# Tuning a minibinder against a peptidase A2 domain-containing protein

The surface covered by the starting binder is a strand and its neighbouring loops on a peptidase A2 domain-containing protein from Eubacteriales. The 63-residue binder lays its own strand alongside, supported by its first helix.

Target sequence: MSKILSMQLSNKSTKPVFTTITPANKQIKCLFDTGADMPVWCGSEGLLKIVFPKVELMNKKFLLGGFGRKAEIVDVYKIPEFIIKNEEDILTFQNLYIASSFDRNFGCDLILSATMFSHMDYSILNRMGNSSRLRIEYDRDVYYTQMILNQQRTGVVERIYSFASETEETMNDNI

Starting binder: MTEEERDRLIDEGGEALIRLIEYYLGPGADYSLLIDLTAVDPEDLEAIIRASELMEERERRRR

Structure prediction before any mutation:
Amino acid sequence: MSKILSMQLSNKSTKPVFTTITPANKQIKCLFDTGADMPVWCGSEGLLKIVFPKVELMNKKFLLGGFGRKAEIVDVYKIPEFIIKNEEDILTFQNLYIASSFDRNFGCDLILSATMFSHMDYSILNRMGNSSRLRIEYDRDVYYTQMILNQQRTGVVERIYSFASETEETMNDNI
Amino acid sequence: MTEEERDRLIDEGGEALIRLIEYYLGPGADYSLLIDLTAVDPEDLEAIIRASELMEERERRRR
Repeated sequence: MSKILSMQLSNKSTKPVFTTITPANKQIKCLFDTGADMPVWCGSEGLLKIVFPKVELMNKKFLLGGFGRKAEIVDVYKIPEFIIKNEEDILTFQNLYIASSFDRNFGCDLILSATMFSHMDYSILNRMGNSSRLRIEYDRDVYYTQMILNQQRTGVVERIYSFASETEETMNDNI
Repeated sequence: MTEEERDRLIDEGGEALIRLIEYYLGPGADYSLLIDLTAVDPEDLEAIIRASELMEERERRRR
């Protein structure tokens, strides 16, 4: 049976920005961005570690381009648990992989990629005033994310992105 | 190759690739790009660096 998470969107931005509370009880602003290949942390490293005290730096460097900015070399971090919640519902992601160079200013703390919601239906309901909503249909209490490499490319740098998985699996660790 | 040498090559190769992209597409071009630089063979990173150096030398001579 599917559930609906409905997040109120900010009326102070033309972009779909909403606020959520992390497991460390810290408020953050998230941007829902269907054009993003991977989630991106936009704040400082210090703030990242305060908001997500169990965050792990991975031994990976990505070249990340887009977002109306020059491409840049970024670090990859793993957030063991990320939550989007309102007063009634909680949507949980385990092992969320994010990128950061710590010098981005996008009017949010964390950019969420549509790939995180690959097993879900989502919509943006635009309404006047404070009525605009991001609506996410989900059918599991916890989603697991993982990096997937395109195994069909030989001798070429494979693009990696995070996406939600319905099950806890280890089958995509070959690269 | 040492870990420090590989880290330097990754950083230098990534910066060289950025320079090539901006040269041919222009700064601020609208594109989407995600490449795992850590997974790139060192020889490819070296080739990218060389290509960037040749591009920069040609630009200096034109100006």

Every structure and outcome here is computed, not measured. Each variant carries substitutions in the binder and is compared with the baseline, the best design so far.

## Leu34 to Gly

How does changing Leu34 to Gly, in the binder's strand, affect affinity?

Result: Predicted affinity decreases.

Leu34 rests against target Asp37, Met38 and Phe62, whereas the variant cannot be placed reliably. Glycine probably costs both nonpolar packing and strand rigidity.

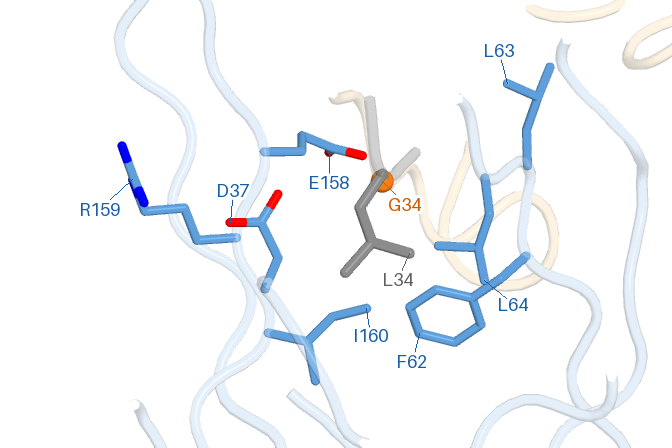
Leu34 to Gly near target Asp37 and Phe62, with the old side chain gray, the new orange and target residues blue. Only one of the repeated predictions is pictured each time, with dashes for its possible hydrogen bonds; the description keeps to bonds found in a majority of the models.

## Leu33 to Phe

Would Leu33 to Phe, also in the strand, be a step backward?

Result: No, the prediction is more like standing still.

Phenylalanine keeps leucine's packing on target Leu63 and backbone hydrogen bond to Gly65, and adds packing on Gly65 and Ala71. Binder Tyr31 loses its own packing on Ala71, perhaps cancelling the gain. Leu33 stays.

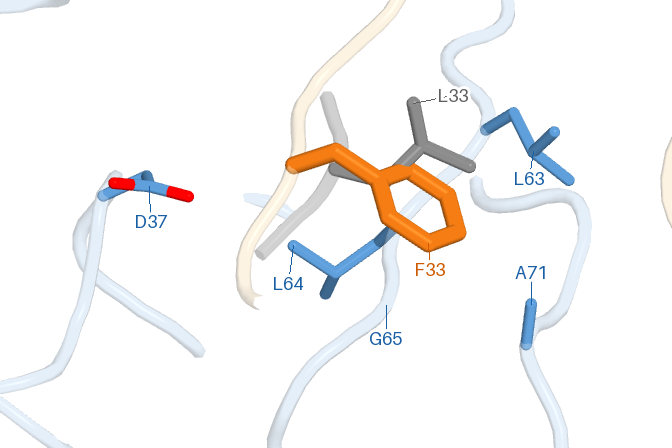
Leu33 to Phe beside target Leu63, Gly65 and Ala71.

## Ile18 to Tyr and Leu33 to Gly

Would a variant with Ile18 to Tyr, in the first helix, and Leu33 to Gly bind less well?

Result: Yes, far less well in the prediction.

Both original residues cover target Leu63, and Ile18 also meets Ala71 and Glu72. No dependable binding arrangement emerges. Crowding by tyrosine, a hollow left by glycine, or both could be responsible.

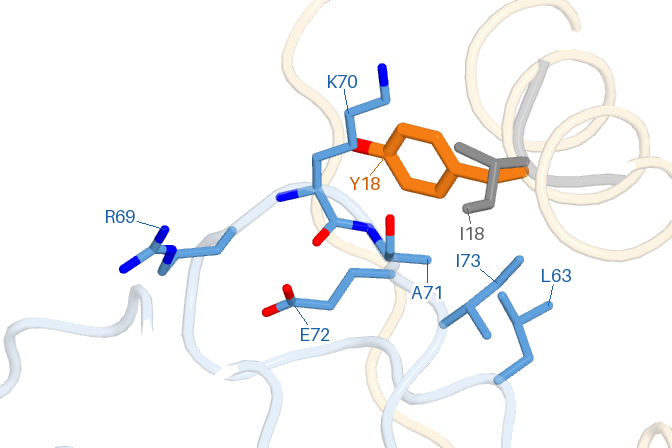
Ile18 to Tyr, laid onto the earlier pose, near target Leu63, Ala71 and Glu72.

## Ile10 to Leu and Thr38 to Trp

Could Ile10 to Leu, in the first helix, and Thr38 to Trp, just past the strand, cost some grip?

Result: Yes, the predicted grip loosens greatly.

Ile10 leans on target Lys61, while Thr38 touches Lys60 and hydrogen-bonds to the Lys61 backbone. The variant's position is uncertain. Tryptophan may be too bulky here, but neither substitution is tested alone.

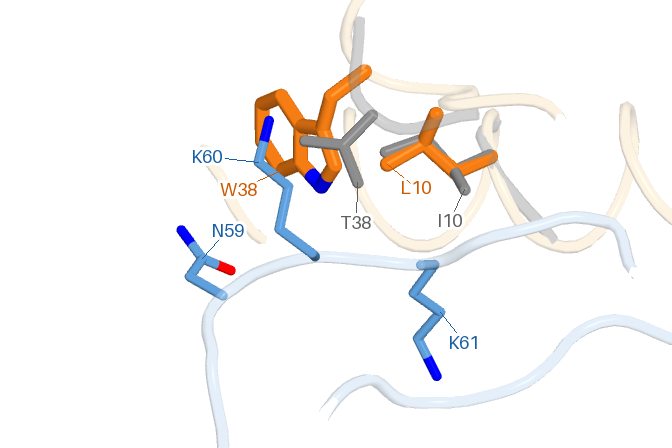
Thr38 to Trp and Ile10 to Leu, laid onto the earlier pose, near target Lys60 and Lys61.

## Ile18 to Phe and Leu34 to Gly

What happens to affinity when Ile18 to Phe accompanies Leu34 to Gly?

Result: Predicted affinity falls sharply.

The substitutions alter both the helix's contact with target Leu63 and the strand's with Phe62, and no trustworthy complex results. The drop exceeds that from Gly34 alone, suggesting that a ring fits poorly at position 18.

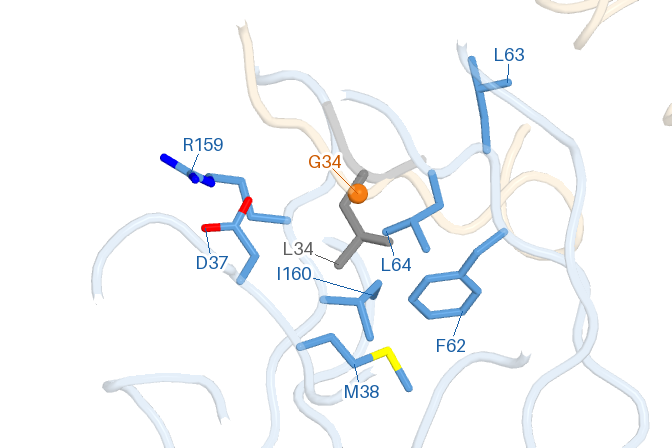
Leu34 to Gly near target Asp37, Met38 and Phe62.

## Ile35 to Leu

Would Ile35 to Leu, in the strand, set the binder back?

Result: No, predicted binding holds level.

The backbone hydrogen bond to target Leu63 survives, while the side chain trades Leu63 for Val157, apparently an even nonpolar exchange. Binder Asp36 gains target Leu149, and binder Tyr31 loses its packing on Ala71. Ile35 stays.

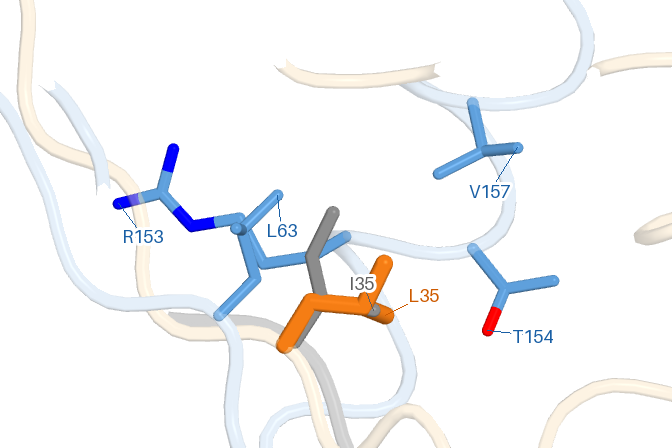
Ile35 to Leu near target Leu63 and Val157, with the old binder laid onto the new pose.

## Asp11 to Arg

Would Asp11 to Arg, in the first helix, make the binder bind less well?

Result: No, it is predicted to bind better and becomes the baseline.

Aspartate only grazes target Lys61 and Ile73, and arginine only Ile73. The binder shifts, its Asp36 gaining packing on target Lys60 and its Glu15 losing packing on Ile73. Position 11's own contacts do not explain the improvement.

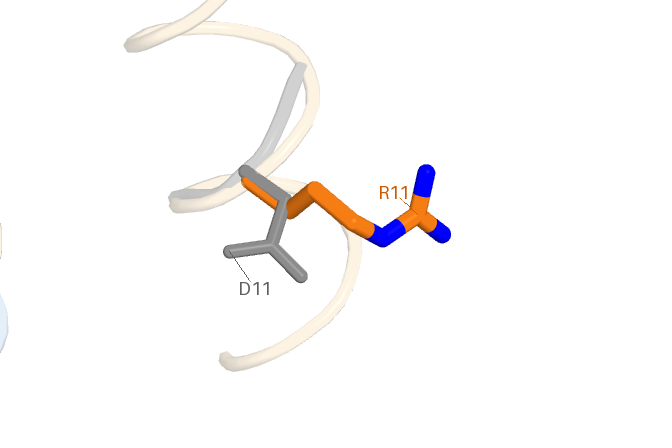
Asp11 to Arg, with the old binder laid onto the new pose and no target residue close enough to draw.

## Leu17 to Met

Could Leu17 to Met, in the first helix, weaken the grip?

Result: No, the modelled grip tightens, and Met17 is carried forward.

Methionine retains leucine's contact with target Leu63 and also reaches Ile160. Its longer, flexible side chain plausibly bridges the target's strand and helix. Ile48, in the binder's second helix, also settles against target Tyr161.

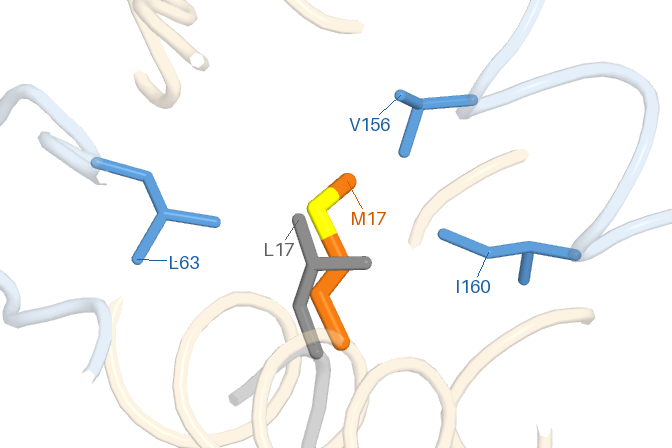
Leu17 to Met with target Leu63, Val156 and Ile160.

## Ser32 to Thr and Leu37 to Trp

How does affinity respond to Ser32 to Thr and Leu37 to Trp, in the loops flanking the strand?

Result: Predicted affinity drops steeply.

In this baseline, Ser32 only brushes target Asp37 and Gly65. Leu37 nestles among target Lys61, Phe62, Leu63 and Ile73, with a backbone hydrogen bond to Lys61. The variant finds no convincing fit. Tryptophan may overfill that niche, though threonine could contribute.

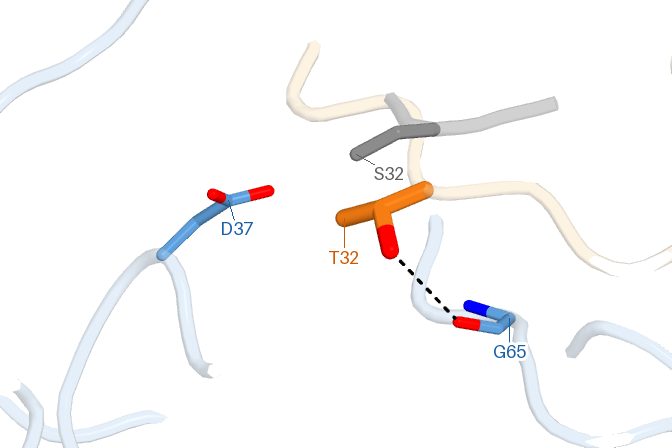
Ser32 to Thr beside target Asp37 and Gly65.

## Ile35 to Phe and Glu46 to Arg

Would Ile35 to Phe, with Glu46 to Arg in the second helix, be a step backward?

Result: No, a predicted step forward, and both enter the baseline.

Phe35 keeps the backbone bond to target Leu63 but packs on Gln151, Val157 and Tyr161 instead. Position 46 makes no lasting contact before or after. Binder Leu25, Ala47 and Ala51 gain target Val156, Glu168 and Phe163 respectively, while binder Asp44 loses a hydrogen bond to Tyr161 and Leu54 leaves Glu168. The ring's wider reach is a plausible cause, but it cannot be separated from the charge reversal.

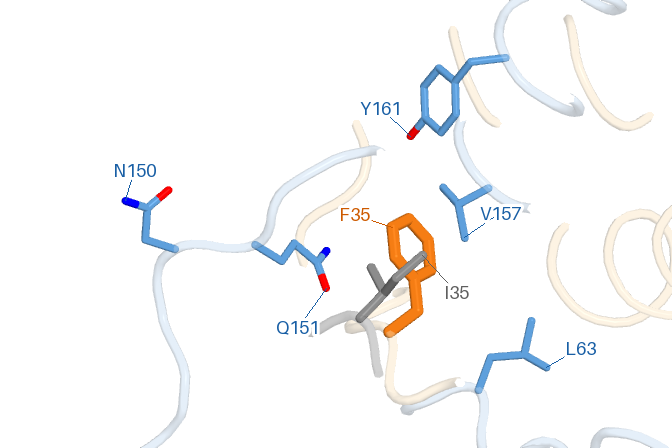
Ile35 to Phe among target Leu63, Gln151, Val157 and Tyr161.

## Ile18 to Lys

Would the Ile18 to Lys variant bind less well than the baseline?

Result: Yes, weaker binding is predicted.

Lysine keeps target Leu63 and Ala71 but loses Lys70 and Glu72. Binder Glu15 and Leu34 gain target Ile73 and Ile148 respectively, without making up for it. A flexible, charged chain probably fills this site less well than compact isoleucine.

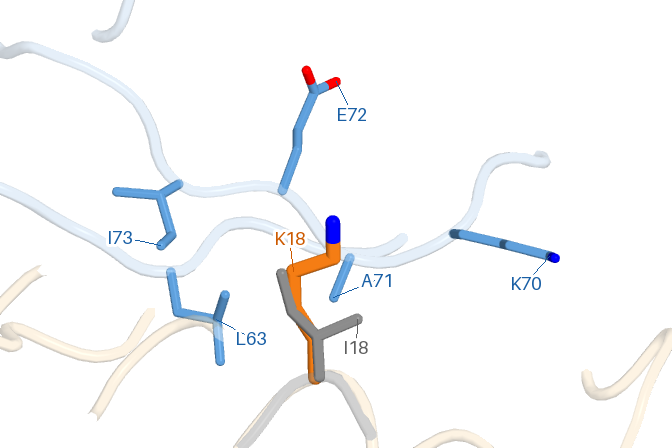
Ile18 to Lys near target Leu63, Lys70, Ala71 and Glu72.

## Tyr31 to Thr and Leu34 to Val

Could Tyr31 to Thr, in the loop before the strand, and Leu34 to Val loosen the binder's hold?

Result: No, the predicted hold is firmer, and both are kept.

Tyr31 lies against target Gly65, whereas Thr31 forms a backbone hydrogen bond with Gly66, which binder Asp30 now also engages. Val34 keeps target Asp37, Met38 and Phe62 and adds Ile148. Binder Tyr24 gains target Val156, while Ile18 and Glu22 lose packing on target Lys70, and Ile21 on Ile160. A better-seated loop or valine's preference for strands could each help.

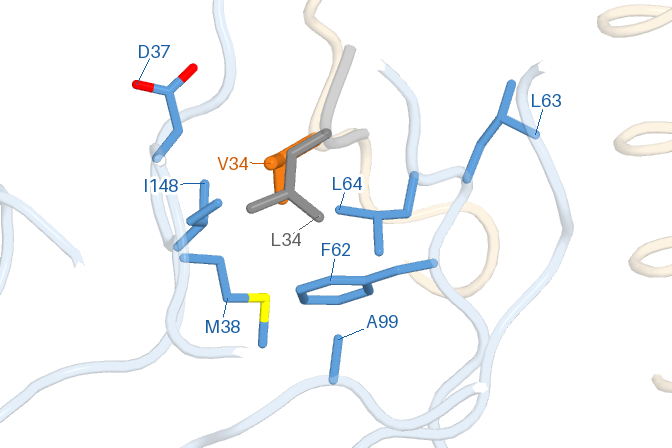
Leu34 to Val among target Asp37, Met38, Phe62 and Ile148.

## Ala47 to Asn

What does Ala47 to Asn, in the second helix, do to affinity?

Result: The prediction shows no discernible effect.

Alanine's packing on target Glu168 becomes a hydrogen bond, but binder Arg50 loses its salt bridge to that same glutamate. One polar interaction seems to replace another, and Ala47 stays.

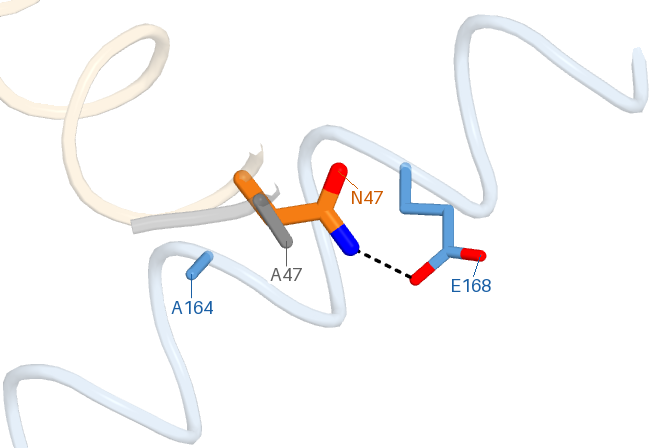
Ala47 to Asn near target Ala164 and Glu168.

## Glu15 to Trp and Ile21 to Val

Would Glu15 to Trp and Ile21 to Val, both in the first helix, be a setback?

Result: Yes, predicted binding worsens greatly.

Glu15 only skims target Ile73, while Ile21 presses on Val156. The variant has no reliable placement. Added bulk at 15 or shortened nonpolar reach at 21 might be at fault.

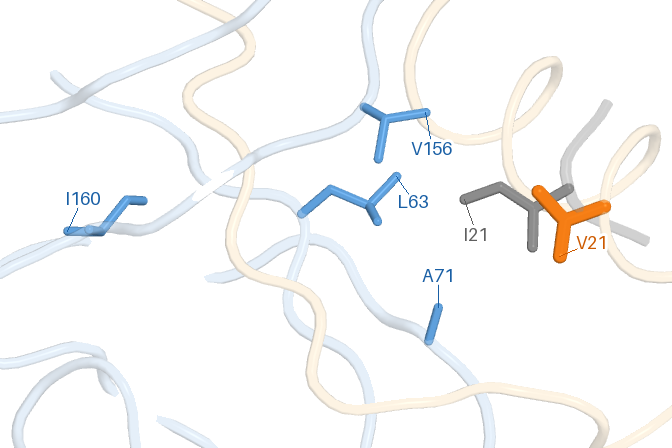
Ile21 to Val near target Leu63, Val156 and Ile160.

## Tyr24 to Glu and Asp36 to Ala

Would Tyr24 to Glu, in the first helix, and Asp36 to Ala, in the strand, give a weaker binder?

Result: Yes, a much weaker one is predicted.

Tyr24 covers target Val156, Arg159 and Ile160, but glutamate just brushes Arg159. Asp36 forms a salt bridge with target Lys60, packs on Phe62 and hydrogen-bonds through its backbone to Gln151, while alanine makes only glancing contacts. Binder Asp30 also loses contacts with the target's loop, although Ile21 regains Ile160. Losing either the aromatic cover or the charge pair could matter.

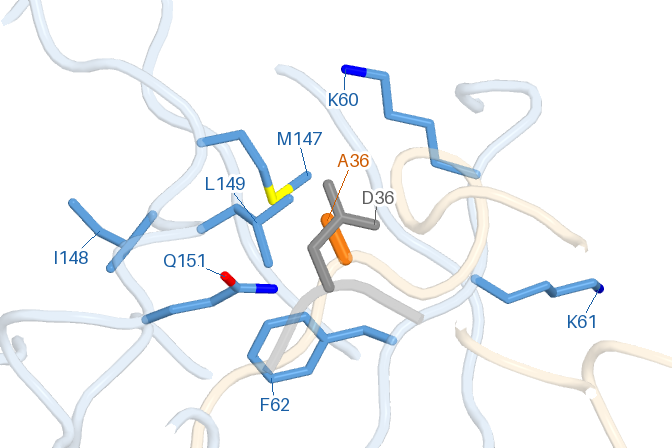
Asp36 to Ala near target Lys60, Phe62 and Gln151.

## Arg11 to Glu

Could Arg11 to Glu, in the first helix, cost any grip?

Result: No, the modelled grip stays about as before.

Both side chains only graze target Ile73, and binder Asp30 loses packing on target Arg69. Positive charge therefore seems an unlikely explanation for the earlier gain at this position. Arg11 stays.

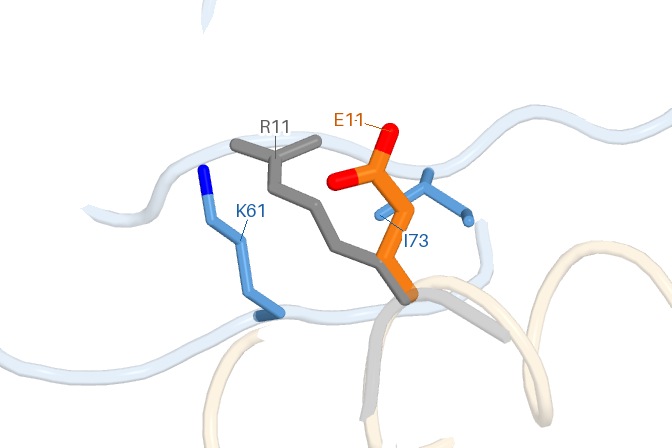
Arg11 to Glu near target Lys61 and Ile73.

## The resulting design

The best design carries Arg11, Met17, Thr31, Val34, Phe35 and Arg46. It is predicted to bind far better than the start, with a confidently modelled interface.

Final binder: MTEEERDRLIREGGEAMIRLIEYYLGPGADTSLVFDLTAVDPEDLRAIIRASELMEERERRRR

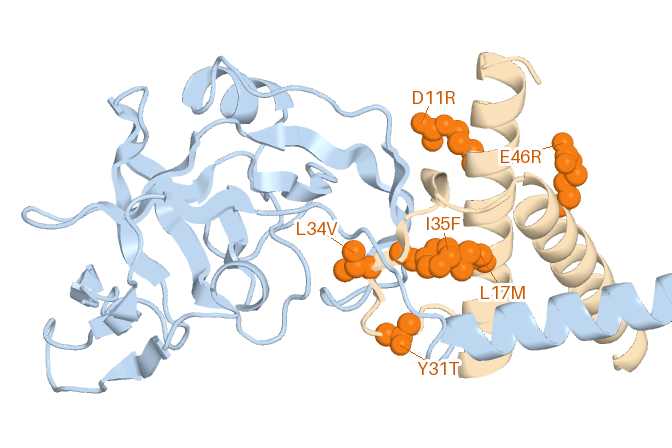
The whole final complex, with the target pale blue, the binder pale orange and changed side chains as orange spheres.

## What this target wants

The predictions favor a binder strand whose backbone, at positions 33, 35 and 37, pairs with target Gly65, Leu63 and Lys61. Its side chains are mostly nonpolar: leucine or phenylalanine at 33, valine or leucine at 34, and leucine at 37, with Asp36 facing target Lys60. Before it, Asp30 and Thr31 hold the target's glycine-rich loop.

They also favor compact Ile18 over target Leu63, and Met17 reaching toward Ile160. Ile21, Tyr24, Phe35 and the second helix cover the target's helical surface, though their individual contributions remain unresolved. Positions 11 and 47 tolerate some variation.

The predictions disfavor glycine at 34 and lysine, or probably a ring, at 18. Evidence from paired substitutions alone also suggests caution with tryptophan at 15, 37 or 38, and with trimming the side chains at 21, 24, 33 or 36.